The target is an ATP synthase F1 complex delta/epsilon subunit N-terminal domain-containing protein from Actinomycetaceae.

Target sequence: MSKRLSIEVVNRTSTLWEGEADYVSIPALDGRLGVLPGRQPVLAVLNTGNVEVRGADPGGEVNISVSGGFASVDDDFVTVVVDEGTVI

Starting minibinder sequence: DEEKEIVEEILEMILDLAEAAIKNPRKRKRTIKIMKLFIENYGEYFDEDDEAWKELKELLEKLEKLQ

Predicted complex (target, then binder):
């Protein structure tokens, strides 16, 4: 089994960040959602905040400021679709 | 209410993804999964006659036939 997440953070027109990672923390409306490999499928609505990527390749530790959107987790693939976002 | 408005915005974003996936075969499988998760988790927010909701269902059927 894979111990890595595949992550894509996009807006309508471009990819803001993509890579592999050990863990991602997502600012969901109900509170922060932590994602490790093997998580059951989920779709979460984003709050304003930072997507925090740990063990990232590339980058090591990557933070993406987001406002609005959603995150989808399925089969260790994390897709974050945002209205606005900035790699910090 | 505020939550419903946010969910409606998310639906519009998903419709945009679905339209793009019709044109890009590489995006279809993942987009179909996103659409199904949305229906499962947020389908209760929409009436059967909601136009955007009907469009989601139609695009999902179209994408599944193209897959």
């Amino acid at each position: 089994m894979s111990k890595r997440l595949s992550i894509e953070v996009v807006n309508r027109t471009s990819t803001l960040w993509e890579g592999e990672a050990d863990y991602v923390s997502i600012p969901a409306l109900d509170g922060r959602l932590g994602v490790l490999p093997g998580r059951q499928p989920v779709l979460a609505v984003l709050n304003t905040g930072n997507v925090e990527v740990r063990g990232a390749d590339p980058g090591g530790e990557v933070n993406i400021s987001v406002s609005g959107g959603f995150a989808s987790v399925d089969d260790d693939f994390v897709t974050v679709v945002v209205d606005e976002g900035t790699v910090i | 209410d505020e939550e419903k408005e946010i969910v409606e915005e998310i639906l519009e974003m998903i419709l945009d993804l679905a339209e793009a996936a019709i044109k890009n075969p590489r995006k279809r499988k993942r987009t179909i999964k996103i659409m199904k998760l949305f229906i499962e988790n947020y389908g209760e927010y929409f009436d059967e006659d909601d136009e955007a909701w009907k469009e989601l269902k139609e695009l999902l059927e179209k994408l599944e036939k193209l897959q």

However plausible they look, the structures and binding effects described here are computed predictions, not measurements.

## Variant 1: M13N

With the starting design as the template, what happens when M13, in the binder's first helix, becomes asparagine?

Predicted affinity decreases sharply, and the mutation is dropped. Methionine lies across target G69, F70, V81 and V82, whereas asparagine reaches only F70. A short, polar amide is probably a poor substitute for a long, flexible side chain covering this nonpolar patch.

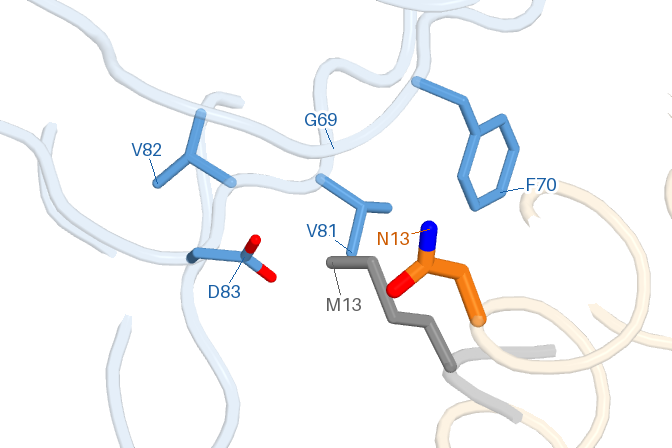
M13N near target G69, F70, V81 and V82, with the old side chain gray, the new one orange and target residues blue. Each close-up shows one of several predicted models, with close polar atoms joined by dashes; the text follows the consensus of the predictions, so the two can differ.

## Variant 2: R30L

How does the binder respond to R30L in its second helix?

The mutation is predicted to be deleterious, so R30 stays. Arginine rests against target F77, while leucine only grazes F77 and T79. Binder I34 also loses its contact with target T79. Leucine seems to lack the reach needed here, even though its chemistry suits an aromatic neighbour.

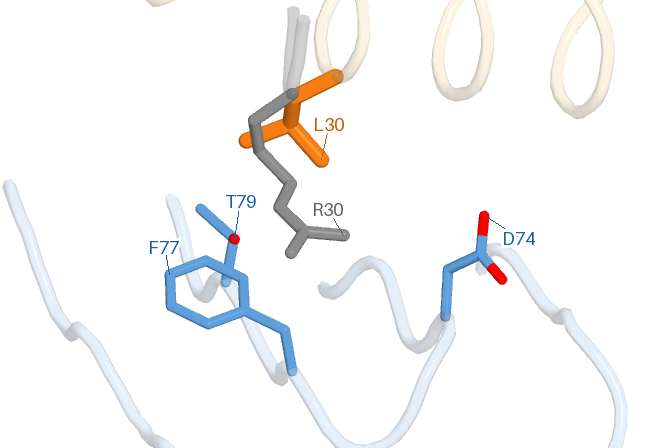
R30L beside target D74, F77 and T79.

## Variant 3: L37N

What does L37N, a nonpolar-to-polar change in helix 2, do?

It is predicted to be neutral, and the template is unchanged. Leucine contacts target P41 and L43. Asparagine instead forms hydrogen bonds with target S72 and the backbone of V42 and V73, while binder M13 loses touch with target V82. The new bonds plausibly offset the lost packing.

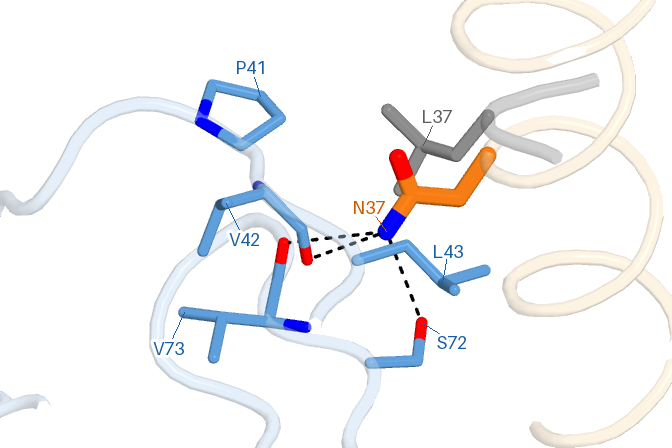
L37N among target P41, V42, L43, S72 and V73.

## Variant 4: I6V

Does shortening a helix 1 side chain with I6V matter?

Predicted affinity stays about the same, and I6 is retained. Isoleucine brushes target L29 and V45, and valine settles against V45. Both are branched and nonpolar, and either appears adequate for this modest contact.

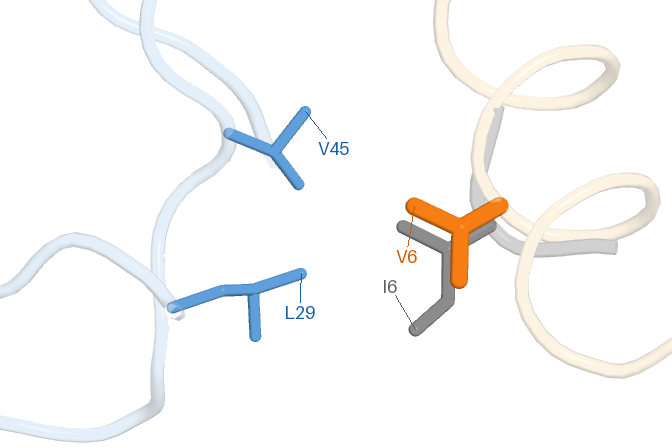
I6V next to target L29 and V45.

## Variant 5: L37V

What follows when binder L37 becomes valine?

Predicted affinity decreases, so the template keeps leucine. Valine holds the contact with target L43 but no longer reaches P41. Unlike asparagine, its side chain cannot form hydrogen bonds in exchange for lost packing, which may explain why the more conservative mutation fares worse.

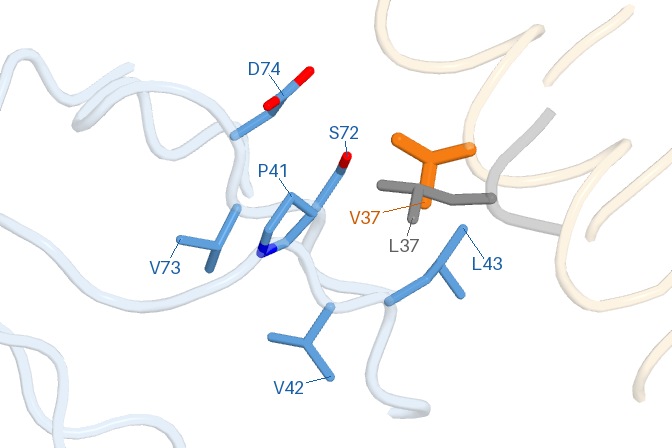
L37V with target P41, V42, L43 and S72.

## Variant 6: F38I

What is the effect of removing an aromatic ring from helix 2 with F38I?

The predicted effect is neutral, and the mutation is not carried forward. Phenylalanine only skims target L43, and isoleucine meets it more fully. However, binder I14 loses target F70, and binder L37 loses target P41. The local gain may be cancelled by these losses elsewhere.

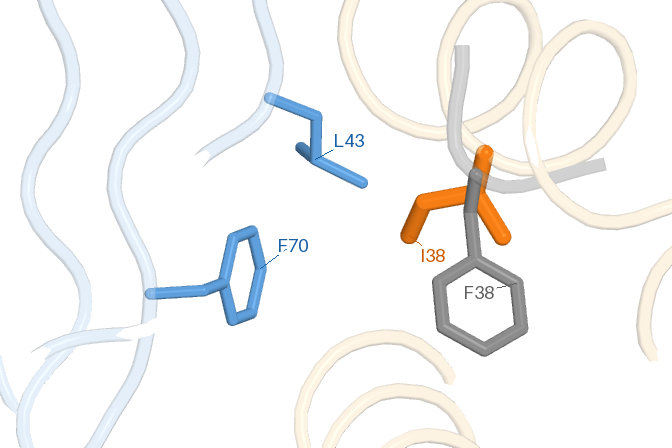
F38I near target L43 and F70.

## Variant 7: K33L

How does the design fare when K33L replaces a charged side chain in helix 2 with a nonpolar one?

The mutation is predicted to be beneficial, and this variant becomes the template. Lysine forms a salt bridge with D75 in a target loop, whereas leucine lies against F77 on a target strand. Salt bridges exposed to water often contribute little, so covering the aromatic ring is probably worth more than the charge pair.

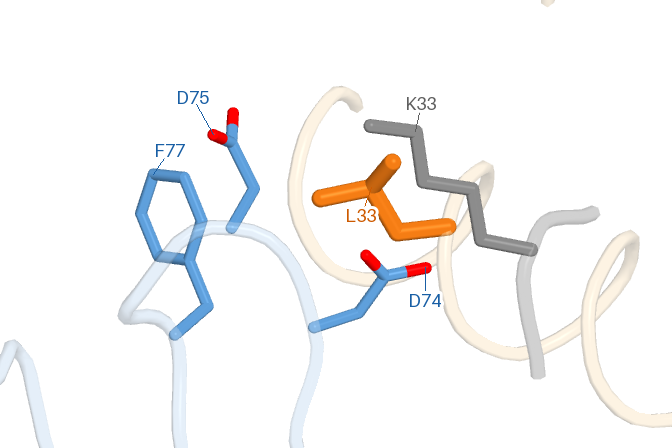
K33L beside target D74, D75 and F77.

## Variant 8: R30Y

With L33 in place, what does R30Y do?

It is predicted to be strongly deleterious and is discarded. In this template, R30 is much more engaged than in the starting model. It forms a salt bridge with target E8, hydrogen-bonds to S6, T79 and the backbone of S6 and V78, and lies along E8, F77 and T79.

Tyrosine touches target E8 and T79 and hydrogen-bonds only to E8. Binder R26 gains a salt bridge with target E8, while binder L17 loses target V81. A rigid ring with one hydroxyl apparently cannot replace arginine's charge and array of hydrogen-bond donors.

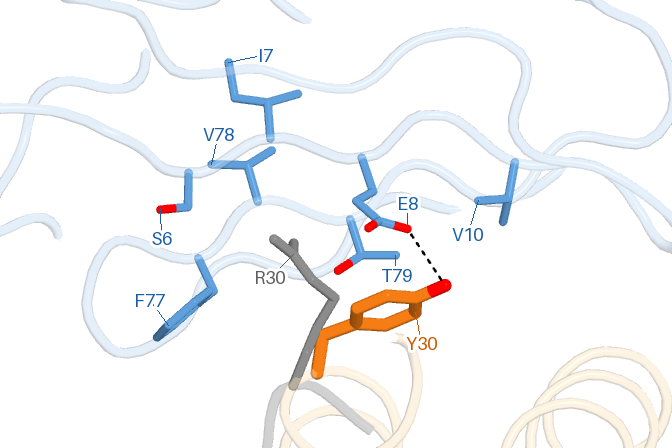
R30Y among target S6, E8, F77, V78 and T79.

## Variant 9: R30A

What if binder R30 becomes alanine instead?

Predicted affinity decreases steeply, and arginine stays. Alanine keeps only a contact with target F77, and binder L37 loses target V42. Since a small replacement suffers as a bulky one does, the likely cause in both is the loss of arginine's polar network rather than crowding alone.

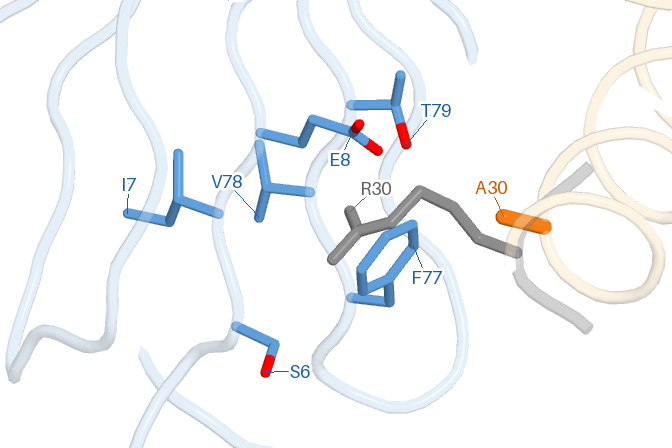
R30A with target S6, E8, F77, V78 and T79.

## Variant 10: I10F

What comes of placing a larger, aromatic side chain in helix 1 with I10F?

The change is predicted to be deleterious and is not kept. Isoleucine contacts target F70 in this template. Phenylalanine contacts both F70 and V45, and binder Y42 gains target L43. These added contacts do not explain the decrease, although the ring may fit less comfortably.

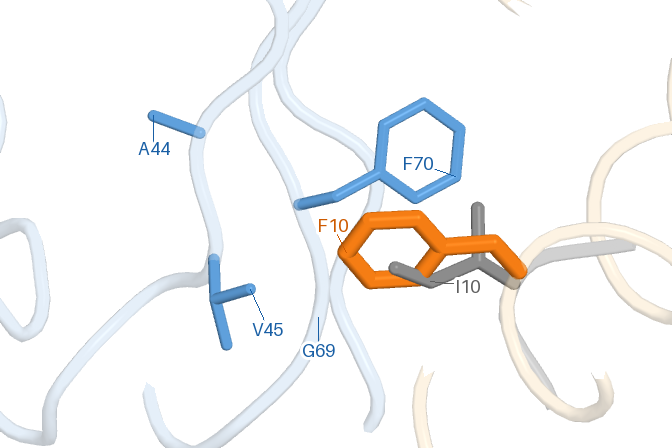
I10F near target A44, V45, G69 and F70.

## Variant 11: K29S

How does K29S, in the binder's second helix, affect the design?

Predicted affinity decreases, so K29 remains. Lysine leans on target F77, whereas serine makes no lasting contact with the target. Lysine has a long hydrocarbon stem as well as a charge, and that stem probably helps cover the ring.

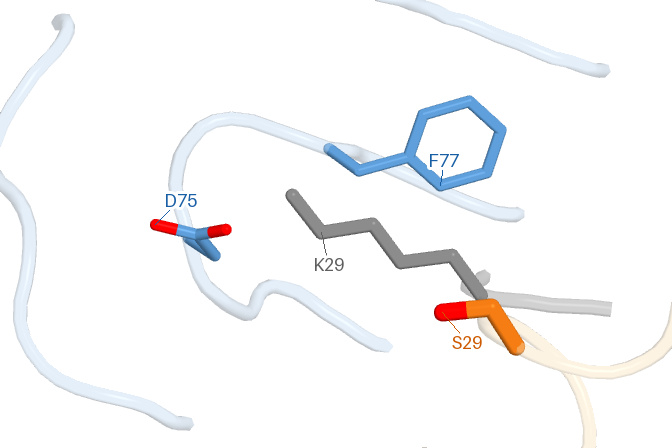
K29S beside target D75 and F77.

## Variant 12: L17Y

What happens when L17, in binder helix 1, becomes tyrosine?

L17Y is predicted to be deleterious, leaving the template as it is. Tyrosine keeps leucine's contact with target V81 and adds V10, while binder I10 gains target G69. The contacts alone give no reason for the result. One possibility is that a bulky ring with a polar tip suits these valines less well than leucine does.

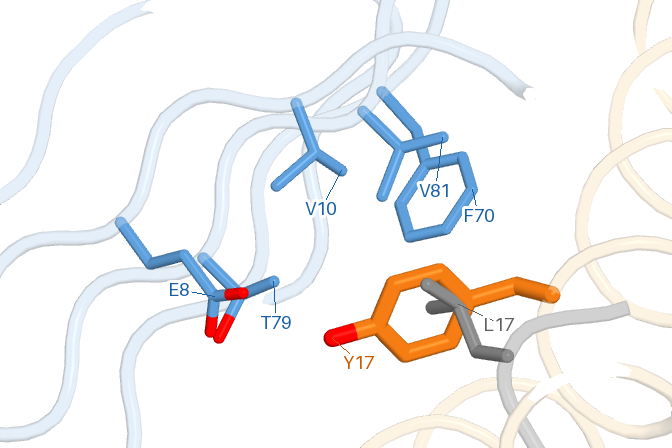
L17Y among target E8, V10, F70 and V81.

## Variant 13: I34V

Does trimming one carbon from a helix 2 side chain with I34V make a difference?

Predicted affinity increases greatly, and I34V joins K33L in the template. Valine touches the same target residues as isoleucine, namely F70, S72 and T79, and binder M13 gains target D83. So small a change in contacts does not account for so large an effect. The smaller side chain may let the helix sit more comfortably against the target's strands.

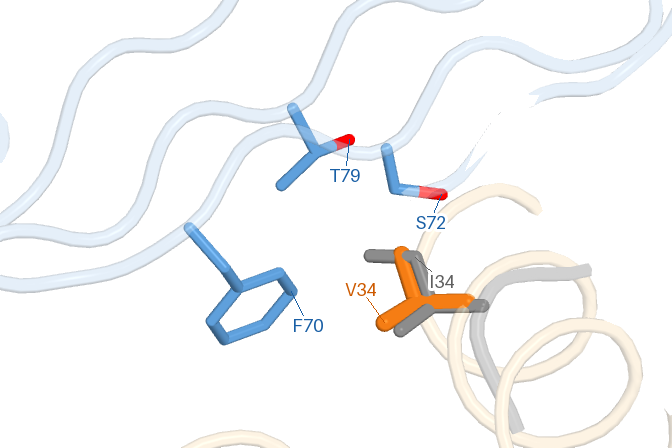
I34V with target F70, S72 and T79.

## Variant 14: A20I

What does enlarging a helix 1 side chain with A20I do?

It is predicted to be neutral, and alanine is retained. Alanine has no persistent target contact, and isoleucine only just reaches R12 in a target loop. The position seems too peripheral for this extra nonpolar bulk to matter.

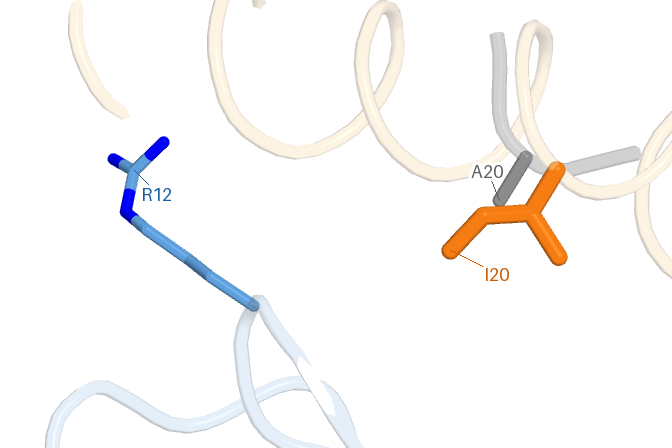
A20I near target R12.

## Variant 15: L37N

How does L37N fare in a template that carries both K33L and I34V?

Predicted affinity is again essentially unchanged, and leucine stays. Here leucine contacts target P41, V42 and L43. Asparagine keeps L43 and hydrogen-bonds to target S72 and the backbone of V42 and V73, while binder R30 gains packing against target T79. In both templates, this site appears to accept either nonpolar coverage or well-placed hydrogen bonds.

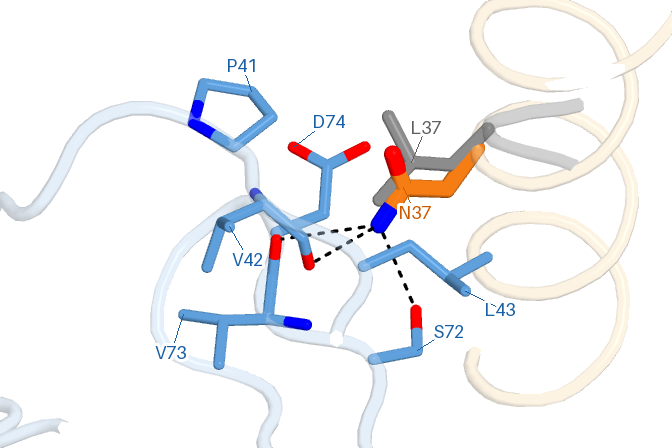
L37N beside target P41, V42, L43, S72 and V73.

## Variant 16: E12S

What results from removing a negative charge from binder helix 1 with E12S?

The mutation is predicted to be neutral and is not adopted. Glutamate makes no stable target contact, whereas serine hydrogen-bonds to target R12. Binder K29 also gains a salt bridge with target D75. Both new interactions involve target loops, where competition from water may leave little net gain.

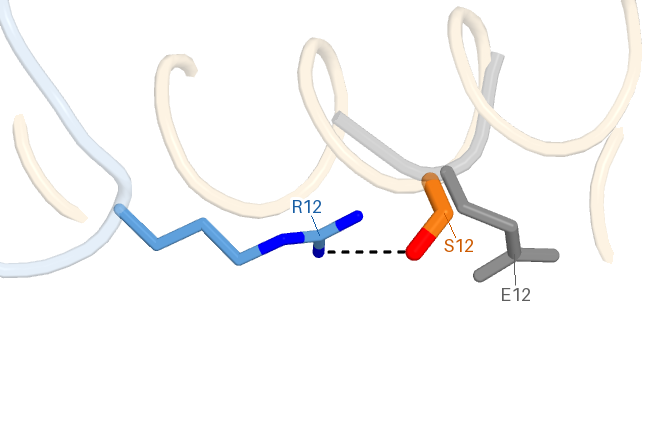
Binder E12S next to target R12.

## The resulting design and its interface

The best design is variant 13, which carries K33L and I34V. Its predicted affinity is far higher than that of the starting design, and its interface is modelled with confidence.

Final sequence: DEEKEIVEEILEMILDLAEAAIKNPRKRKRTILVMKLFIENYGEYFDEDDEAWKELKELLEKLEKLQ

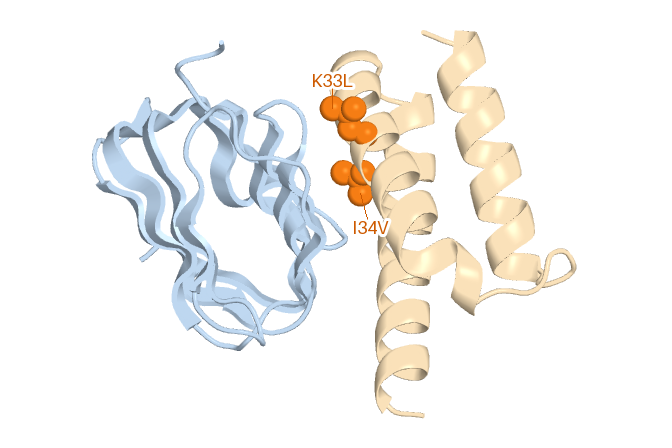
The final complex, with the target pale blue, the binder pale orange and the side chains that differ from the start shown as orange spheres.

The predictions favor a nonpolar core around target F70, formed by binder I10, M13, I14 and V34, with binder L17 against target V81. Long, flexible methionine is strongly preferred to asparagine at position 13, and compact valine to isoleucine at position 34. At positions 10 and 17, aliphatic side chains do better than the aromatic ones tried, even though the rings add contacts.

Beside this core, the models favor arginine at binder position 30, where it pairs with target E8 and hydrogen-bonds to target S6, T79 and the V78 backbone. Leucine, tyrosine and alanine all lower predicted affinity there. Target F77 is best served by side chains long enough to lie against it, such as binder K29 and L33. Binder position 37 accepts leucine for packing or asparagine for hydrogen bonding, while positions 6, 12, 20 and 38 tolerate the mutations tried without a predicted gain.

The predictions argue against shortening binder M13 or K29 to small polar residues, replacing R30, putting valine at 37, or adding aromatic bulk at 10 and 17. They favor a well-fitted nonpolar core beside an intact arginine network over simply making more contacts.